Q: The target is an MmcB family DNA repair protein from Bacteria, and the binder is a 65-residue miniprotein.
Target sequence: MNKETITTPQMELLIYDYFEKSSLVIVPKFSRLNAVRYDDDSNRGYRVENIVTHECDILSVTKNYFLREIEIKISVSDFKADFNKKHNHEGNIKQFYYAVPYYILDKIKDLVPEQAGILVAVYENEHWQLKRHKKAIDNKSATPIDEEKLNKIFRIGYLKYWFYRKRELIAL
Starting binder: GKLTLDEVDEQIDLLLANDEASKHYVAFLEKHTGINPLTGTIEAPPEQMRQIVEDAIEAYERSQQ

Predicted starting complex, target first:
Amino acid sequence: MNKETITTPQMELLIYDYFEKSSLVIVPKFSRLNAVRYDDDSNRGYRVENIVTHECDILSVTKNYFLREIEIKISVSDFKADFNKKHNHEGNIKQFYYAVPYYILDKIKDLVPEQAGILVAVYENEHWQLKRHKKAIDNKSATPIDEEKLNKIFRIGYLKYWFYRKRELIAL
Amino acid sequence: GKLTLDEVDEQIDLLLANDEASKHYVAFLEKHTGINPLTGTIEAPPEQMRQIVEDAIEAYERSQQ
Repeated sequence: MNKETITTPQMELLIYDYFEKSSLVIVPKFSRLNAVRYDDDSNRGYRVENIVTHECDILSVTKNYFLREIEIKISVSDFKADFNKKHNHEGNIKQFYYAVPYYILDKIKDLVPEQAGILVAVYENEHWQLKRHKKAIDNKSATPIDEEKLNKIFRIGYLKYWFYRKRELIAL
Repeated sequence: GKLTLDEVDEQIDLLLANDEASKHYVAFLEKHTGINPLTGTIEAPPEQMRQIVEDAIEAYERSQQ
């Protein structure tokens, strides 16, 4: 009677399991800013670039080097707070999905933009699993990222693992 | 001591990998340049970027005490 509600960390793991075989890398809470050093004949410095134009709940890089974004919405109010963000219409994101629990689906499905996909977390047989309710429509303008951006995404993912691991160990 | 450029690059990655620290990094980018980093283009000299990064690290560390 007590495990019908999903948490954000549980949803993150479901999304990882759903996409891991089709992704080169998956990074939660991806920061969008990268500072690239440059040096030319008369100048040197940093240019701040965005890999994405906003913070992603989860960023996936496909095996063809395209960006996939998954936005987690646990409640209807959480979903409606997103109205000012145009995630599926911005940046170089090829596929955008909302990931929502089954118990809010009927309340939000008609509010989801046409191009956005929907993944639904369902609780069956004493475990959560993620199912696709609506397929994302590809952004035809999206282009593959280069190796430098891929390497940066790998680096950030690697550092996040050790940051979280250290937080666990400091409590000891 | 002052960060070297290689250390600045590394600290930027560490700031971006830490959800709370990245908020300080974004705030100091805007404070030092006057440009909203989410909507504008920033180009900064090495000394300014070092200061932004050092300020962000200090602010984050102070917030954890």
Structures and effects alike are computed, not measured: each reported effect rests on how a structure prediction model scores the interface. The first design changes one residue in the binder's first helix, leucine 16 to aspartate. What is predicted?

A: Leucine 16 to aspartate is predicted to weaken binding greatly. In the starting design, Leu16 packs against the target's Ser31 and Leu33, and its backbone hydrogen-bonds to Ser31. With aspartate, the model no longer settles on a reliable placement for the binder. A likely reason is that a charged side chain is a poor replacement for a greasy one beside Leu33. The starting design remains the running best.

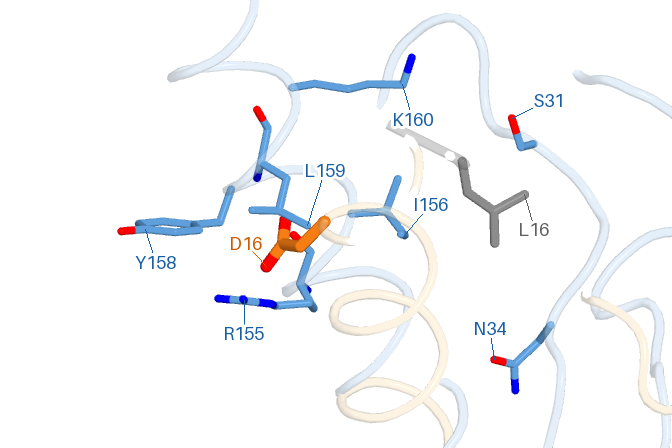
Leucine 16 to aspartate, with the old side chain gray, the new one orange and target residues including Ser31, Ile156 and Leu159 blue; the variant is laid onto the earlier design's pose. Throughout, dashed lines are the polar contacts of just the one model drawn; the text goes by what most predictions agree on, which may be fewer bonds.

Q: Next come three edits together: aspartate 19 to proline at the start of helix two, isoleucine 42 to valine in the strand, and isoleucine 57 to leucine in helix three. How does this design compare?

A: With proline 19, valine 42 and leucine 57, predicted binding is essentially unchanged. Asp19 had packed on the target's Lys29 and formed a salt bridge with Lys160; proline keeps only the packing. Val42 retains both the backbone pairing with Val48 and the packing on it, as expected for a similar, slightly smaller greasy side chain. Residue 57 has no steady target contact either way. The edits are not carried forward.

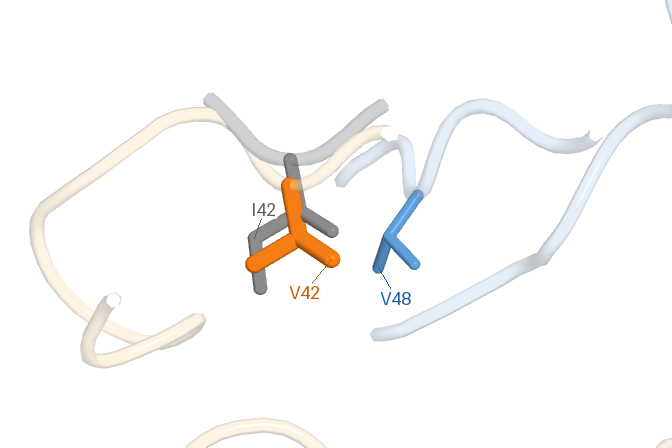
Isoleucine 42 to valine, beside the target's Val48.

Q: What if helix two of the starting design takes aspartate 19 to glutamate, serine 22 to threonine and tyrosine 25 to lysine?

A: Glutamate 19, threonine 22 and lysine 25 together are predicted to weaken binding greatly, and the binder loses its dependable pose. Before the edits, Asp19 bridges to the target's Lys160, Ser22 makes only slight contact with Ser31, and Tyr25 packs on Leu33. Trading that aromatic ring for a charged lysine may be costly next to Leu33, but the three edits are not separated, so the blame can't be assigned. The starting design stays in place.

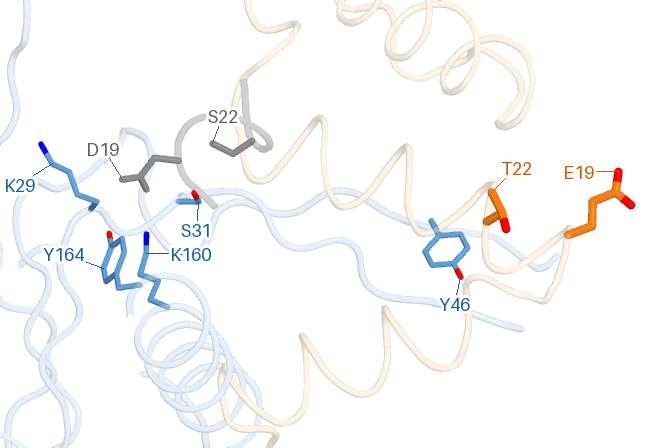
Aspartate 19 to glutamate and serine 22 to threonine, near the target's Lys29, Ser31 and Lys160, with the variant laid onto the earlier design's pose.

Q: Then aspartate 13 to glutamine in helix one, with glutamate 43 to arginine and alanine 44 to glycine in the strand. Does the starting design hold up?

A: Glutamine 13, arginine 43 and glycine 44 give much weaker predicted binding, again without a trustworthy arrangement at the interface. Asp13 had a salt bridge with the target's Lys152, Glu43 packed on Arg47, and Ala44 paired backbone to backbone with Tyr46. Glutamine has no charge to offer Lys152, and arginine brings a positive charge close to Arg47; either could contribute, though neither is isolated. The running best does not change.

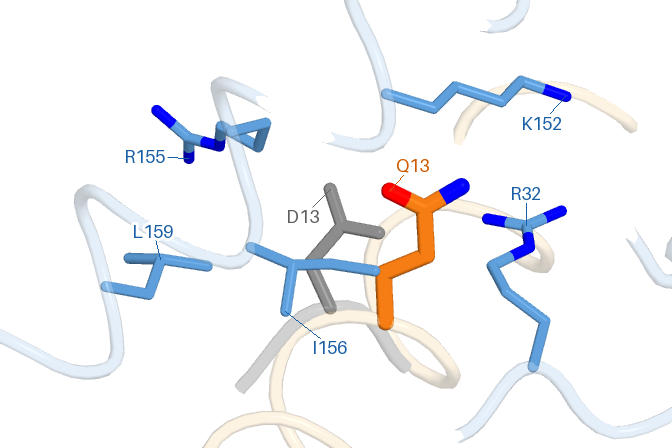
Aspartate 13 to glutamine, near the target's Lys152, Arg155 and Ile156.

Q: Aspartate 19 can also be tested alone, as alanine. What becomes of its salt bridge?

A: Aspartate 19 to alanine leaves predicted binding about where it was, even though the salt bridge with the target's Lys160 and the packing on Lys29 both disappear. Ala17 also stops packing on Lys160, while Asp13 gains packing on Arg155. The likely inference is that the charge at position 19 adds little here. The edit is not kept.

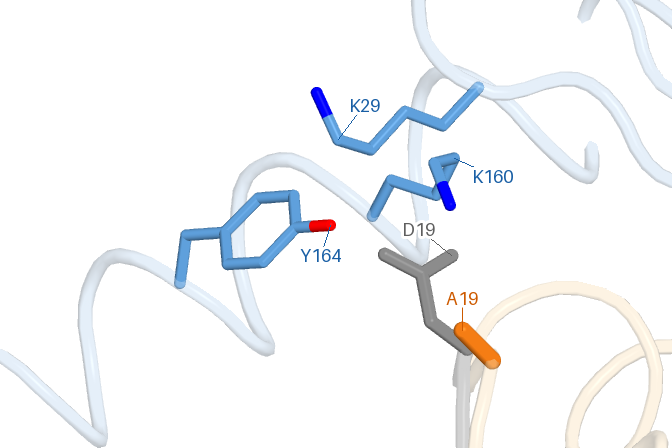
Aspartate 19 to alanine, near the target's Lys29, Lys160 and Tyr164.

Q: The next design joins aspartate 9 to isoleucine in helix one with proline 46 to aspartate and tyrosine 60 to isoleucine in helix three. How does it fare?

A: Isoleucine 9, aspartate 46 and isoleucine 60 are together predicted to weaken binding greatly, with no reliable pose left. Asp9 had been well engaged, with a salt bridge to the target's Arg37 and a hydrogen bond to Tyr46. Pro46 packed on Arg44 and Gly45, while Tyr60 only grazed Phe163. Isoleucine cannot replace the charge facing Arg37, which may be part of the loss, but the design doesn't show how much. The starting design continues.

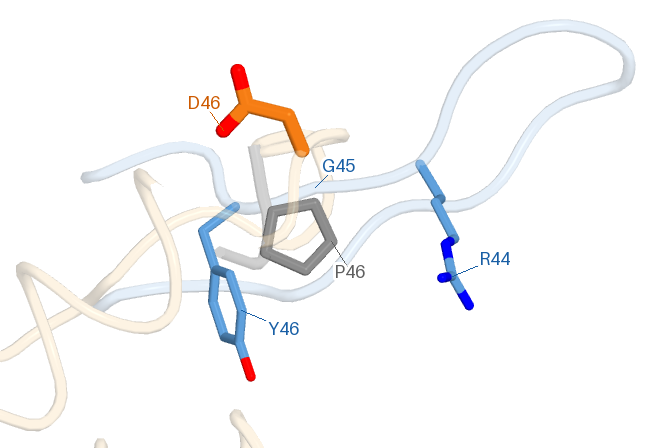
Proline 46 to aspartate, near the target's Arg44, Gly45 and Tyr46, with the variant laid onto the earlier design's pose.

Q: Isoleucine 35 lies in the loop before the strand and has no steady contact with the target. What does phenylalanine do there?

A: Isoleucine 35 to phenylalanine is predicted to strengthen binding. The new ring packs on the target's Leu33, Val48, Glu49 and Asn50, probably because a larger aromatic side chain can cover surface that isoleucine left untouched. Nearby, Leu29 now packs on Leu33 and Glu30 bridges to Arg32, although Leu16 loses its backbone hydrogen bond to Ser31. This is a single edit, so the gain belongs to it, and Phe35 enters the running best.

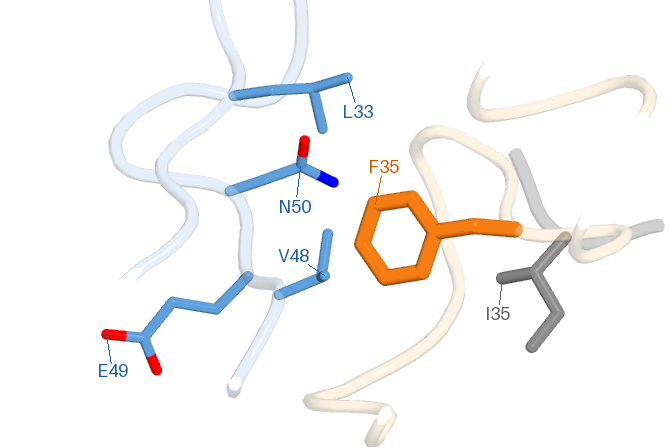
Isoleucine 35 to phenylalanine, near the target's Leu33, Val48, Glu49 and Asn50, with the old binder laid onto the new pose.

Q: Building on Phe35, the next design changes leucine 16 to isoleucine, glutamate 43 to aspartate and methionine 49 to arginine. What happens?

A: Isoleucine 16, aspartate 43 and arginine 49 give much weaker predicted binding, and the binder's position becomes uncertain. In the running best, Leu16 packs on the target's Ile156, Glu43 packs on and hydrogen-bonds to Tyr38, and Met49 packs on Tyr46. The first two edits are modest in chemistry, whereas the third puts a positive charge where a greasy side chain met an aromatic ring. That makes arginine a suspect, not a proven cause. The edits are dropped.

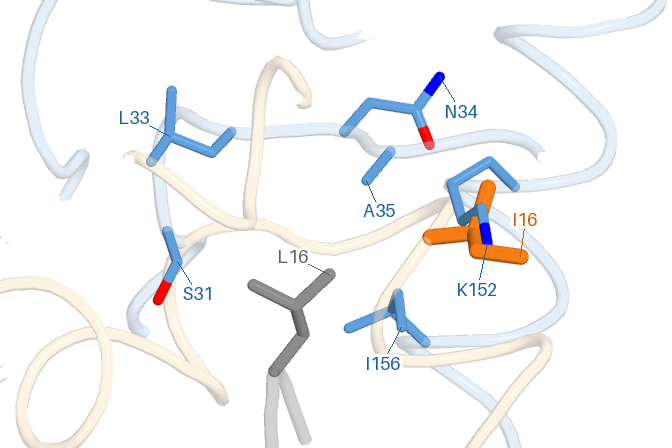
Leucine 16 to isoleucine, near the target's Leu33, Asn34 and Ile156, with the variant laid onto the earlier design's pose.

Q: Aspartate 9 is now changed alone, to glycine. How much does its side chain matter?

A: Aspartate 9 to glycine is predicted to weaken binding plainly, though the pose survives. The salt bridge with the target's Arg37 goes, as does the packing on Arg37 and Tyr46; only a hydrogen bond from the glycine's backbone to Tyr46 remains. Losing a negative charge opposite Arg37 is the probable reason. Asp9 stays in the running best.

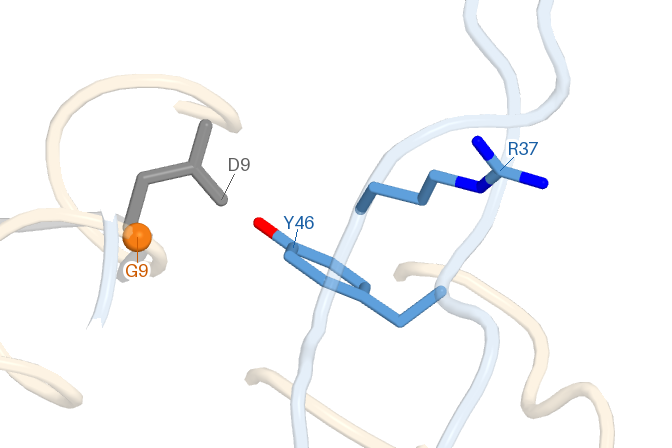
Aspartate 9 to glycine, near the target's Arg37 and Tyr46.

Q: Another trio goes into the running best: asparagine 18 to phenylalanine, leucine 29 to lysine and proline 37 to tyrosine. Is it an advance?

A: No: phenylalanine 18, lysine 29 and tyrosine 37 are predicted to weaken binding greatly, and no convincing interface is modelled. Asn18 had packed on the target's Phe163, Leu29 on Leu33 and Val48, and Pro37 on Arg32, with a backbone hydrogen bond to Asn50. Lysine's charge seems ill suited to the greasy pair that Leu29 covers, but its share of the loss is unknown. The running best stands.

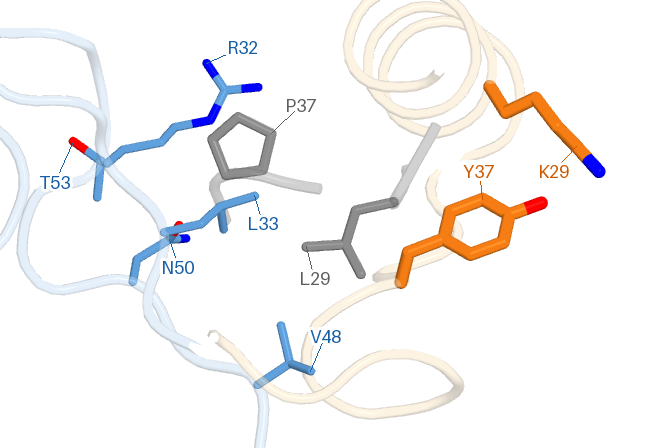
Proline 37 to tyrosine and leucine 29 to lysine, near the target's Arg32, Leu33, Val48 and Asn50, with the variant laid onto the earlier design's pose.

Q: What about leucine 16 to valine, serine 22 to tyrosine and leucine 38 to aspartate, all at once?

A: Valine 16, tyrosine 22 and aspartate 38 bring stronger predicted binding. The richest new contacts are at Tyr22: it packs on the target's Ser31, Leu33 and Glu55, and its side chain hydrogen-bonds to Glu55 and to the backbone of Leu33. Val16 moves from Ile156 to Asn34, and Asp38 makes only slight contact with Arg32 and Thr53. Tyrosine's size and polar hydroxyl plausibly help, but the edits aren't tested apart. All three are carried forward.

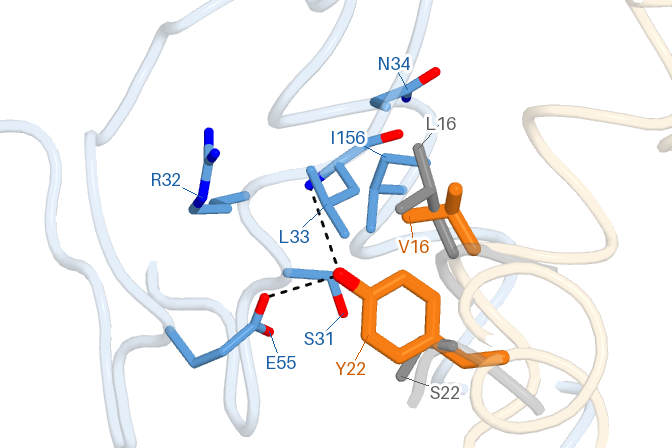
Leucine 16 to valine and serine 22 to tyrosine, near the target's Ser31, Leu33, Asn34 and Glu55.

Q: Proline 46 begins helix three, packed on the target's Arg44 and Gly45. What does phenylalanine do in its place?

A: Proline 46 to phenylalanine, made alone, is predicted to weaken binding plainly. Phe46 gains a backbone-to-backbone hydrogen bond with the target's Arg44 but gives up the packing on Arg44 and Gly45. Farther off, Asp13 and Val16 lose their contacts with Asn34. The larger ring may simply fit poorly in this setting. Pro46 is retained.

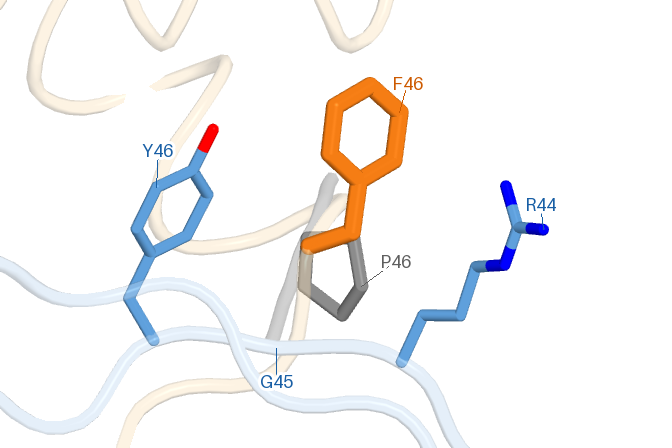
Proline 46 to phenylalanine, near the target's Arg44, Gly45 and Tyr46.

Q: And alanine 44 to valine, in the strand that pairs with the target?

A: Alanine 44 to valine is predicted to weaken binding greatly. Yet the backbone pairing with the target's Tyr46 persists, and some contacts even appear, such as Leu29 packing on Val48. Others vanish, including Leu5 on Arg37 and Asp13's hydrogen bond to Asn34. These changes don't account for so large a drop. Ala44 remains.

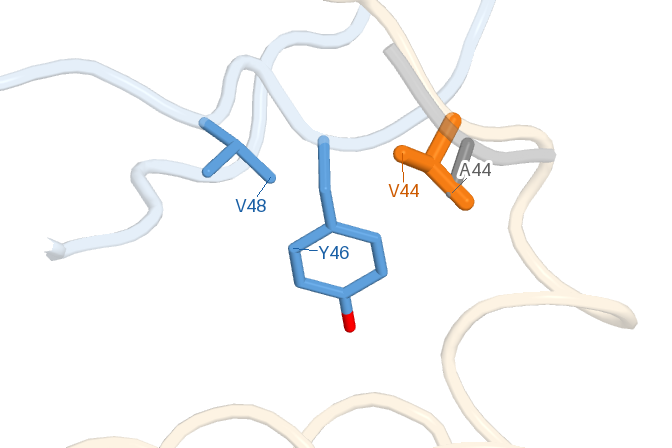
Alanine 44 to valine, near the target's Tyr46 and Val48.

Q: Now aspartate 9 to glycine, alanine 44 to valine and proline 46 to phenylalanine are combined on the running best. What is the result?

A: Glycine 9, valine 44 and phenylalanine 46 together are predicted to strengthen binding, although each was predicted to weaken it when tried alone, glycine 9 on an earlier design. The salt bridge between Asp9 and the target's Arg37 is still lost. In exchange, Val44 adds a backbone hydrogen bond to Tyr38 while keeping its pairing with Tyr46, Phe46 both pairs with and packs on Arg44, and Leu5 packs on Arg44 and Tyr46. The edits appear to depend on one another, for reasons the contacts only partly show. This becomes the running best.

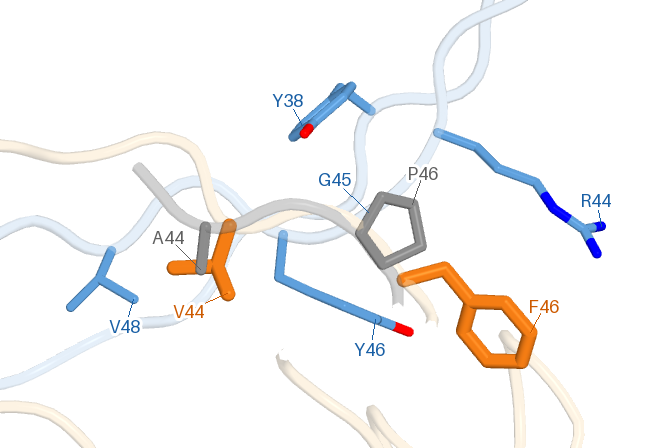
Alanine 44 to valine and proline 46 to phenylalanine, near the target's Tyr38, Arg44 and Tyr46.

Q: The same stretch is then varied again: glutamate 43 to methionine, valine 44 to isoleucine and phenylalanine 46 to leucine. Does that shift anything?

A: Methionine 43, isoleucine 44 and leucine 46 produce no real change in predicted binding. Every listed contact survives: residue 43 on the target's Tyr38 and Arg47, residue 44 with Tyr38 and Tyr46, and residue 46 with Arg44. Greasy side chains of similar size seem interchangeable here. The running best keeps its own residues.

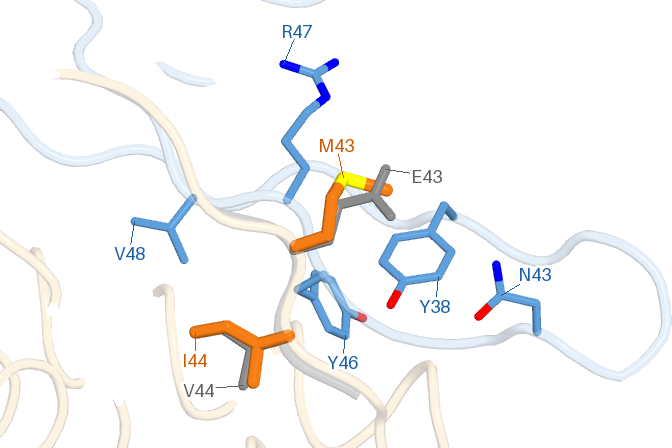
Valine 44 to isoleucine and glutamate 43 to methionine, near the target's Tyr38, Tyr46 and Arg47.

Q: Glutamate 43 can also reverse its charge, as lysine. Does that matter?

A: Glutamate 43 to lysine leaves predicted binding about the same. Lysine still packs on the target's Tyr38 and Arg47 and adds a salt bridge with Asp40. That new pairing of opposite charges brings no visible benefit, perhaps because it is offset by the positive charge of Arg47 nearby. Glu43 stays.

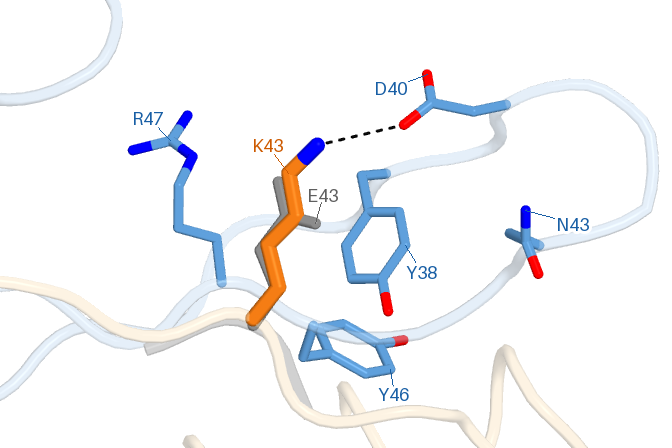
Glutamate 43 to lysine, near the target's Tyr38, Asp40 and Arg47.

Q: Next, valine 8 to tyrosine and glycine 9 to arginine in helix one, with proline 45 to leucine at the end of the strand. How do they do?

A: Tyrosine 8, arginine 9 and leucine 45 are predicted to weaken binding greatly, and the modelled pose can't be relied on. Val8 had packed on the target's Tyr46, Gly9 offered it a backbone hydrogen bond, and Pro45 touched the area only lightly. Arginine 9 would bring bulk and positive charge near Arg37, a plausible problem, but the trio leaves the cause open. None of it is adopted.

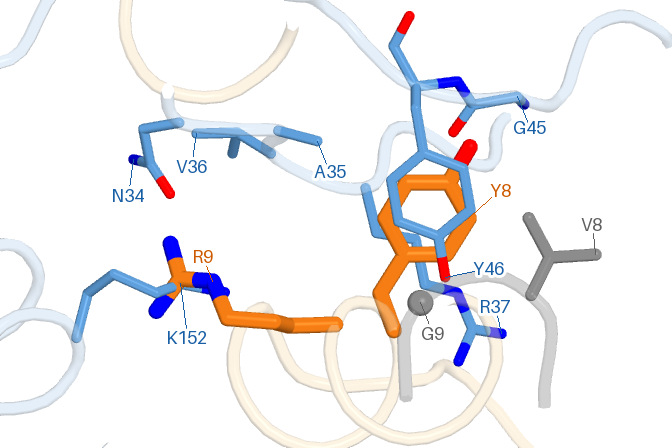
Valine 8 to tyrosine and glycine 9 to arginine, near the target's Arg37, Tyr46 and Lys152, with the variant laid onto the earlier design's pose.

Q: One more trio: aspartate 6 to lysine in helix one, glycine 40 to serine in the loop and glutamate 43 to valine in the strand. What is predicted?

A: Lysine 6, serine 40 and valine 43 give much weaker predicted binding. Lys6 loses the salt bridge that Asp6 made with the target's Arg37, and Val43 packs on Tyr38 but no longer on Arg47. Ser40 gains backbone hydrogen bonds with Asn50, which don't rescue the design. Like charges at Lys6 and Arg37 offer a likely explanation, though not an isolated one. The running best is unchanged.

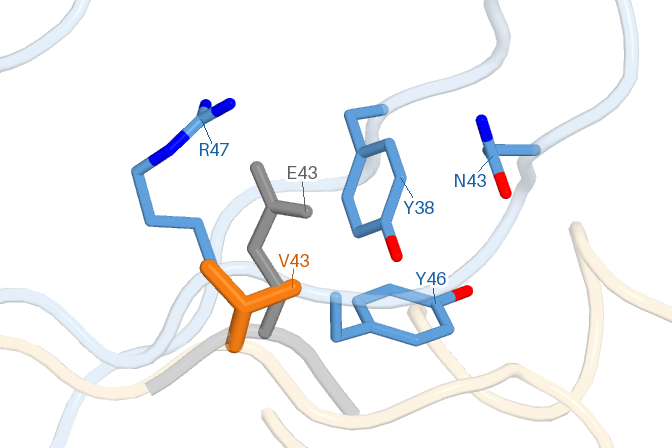
Glutamate 43 to valine, near the target's Tyr38, Tyr46 and Arg47.

Q: Which design is the overall best, then?

A: It is the one that gained glycine 9, valine 44 and phenylalanine 46, on top of phenylalanine 35, valine 16, tyrosine 22 and aspartate 38. Its predicted binding is far stronger than the starting design's, and its modelled interface is confident.
Final binder: GKLTLDEVGEQIDLLVANDEAYKHYVAFLEKHTGFNPDTGTIEVPFEQMRQIVEDAIEAYERSQQ

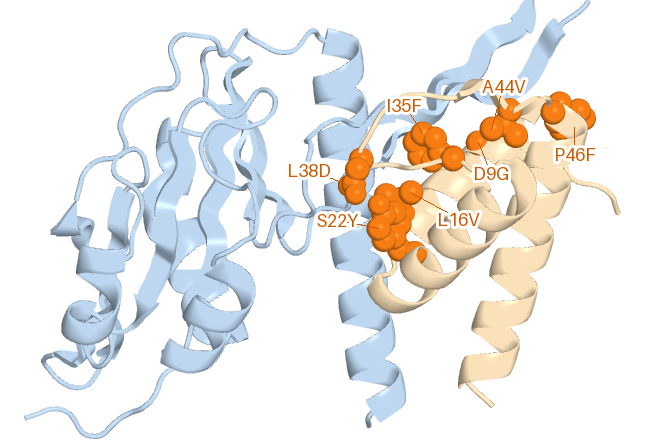
The whole final complex, with the target pale blue, the binder pale orange and the side chains that differ from the start shown as orange spheres.

Q: What does this target want from a binder?

A: The predictions favor a greasy helix-one face: Leu5, Val8 and Ile12 on the target's Tyr46, and Leu14 and Ala17 on Leu159. Leu5, Ile12, Leu14 and Ala17 were never varied, so their importance is inferred from contacts. Position 16 should stay greasy: aspartate alone is very costly, and valine appears in the best design.

Acids suit the target's positive patches. Asp6 pairs with Arg37, and Asp13 with Lys152 and Arg155; replacing either accompanied large losses, but always alongside other edits. Not every salt bridge counts, since Asp19 can become alanine at no predicted cost. Position 9 depends on context: glycine hurts alone, yet belongs to the best combination.

Large aromatics serve the Leu33 area. Phe35 is the clearest gain, made alone; Tyr22 is promising but came with other edits. In the strand, Ile42 and Val44 keep the backbone pairing with Val48 and Tyr46. Val44 and Phe46 are best treated as a set with Gly9, since each is unfavorable alone. Position 43 accepts lysine.

The predictions advise against a charge at position 16, and urge caution with added positive charge near Arg37 and with charged replacements for Tyr25, Leu29 or Met49, where the evidence comes only from combined edits.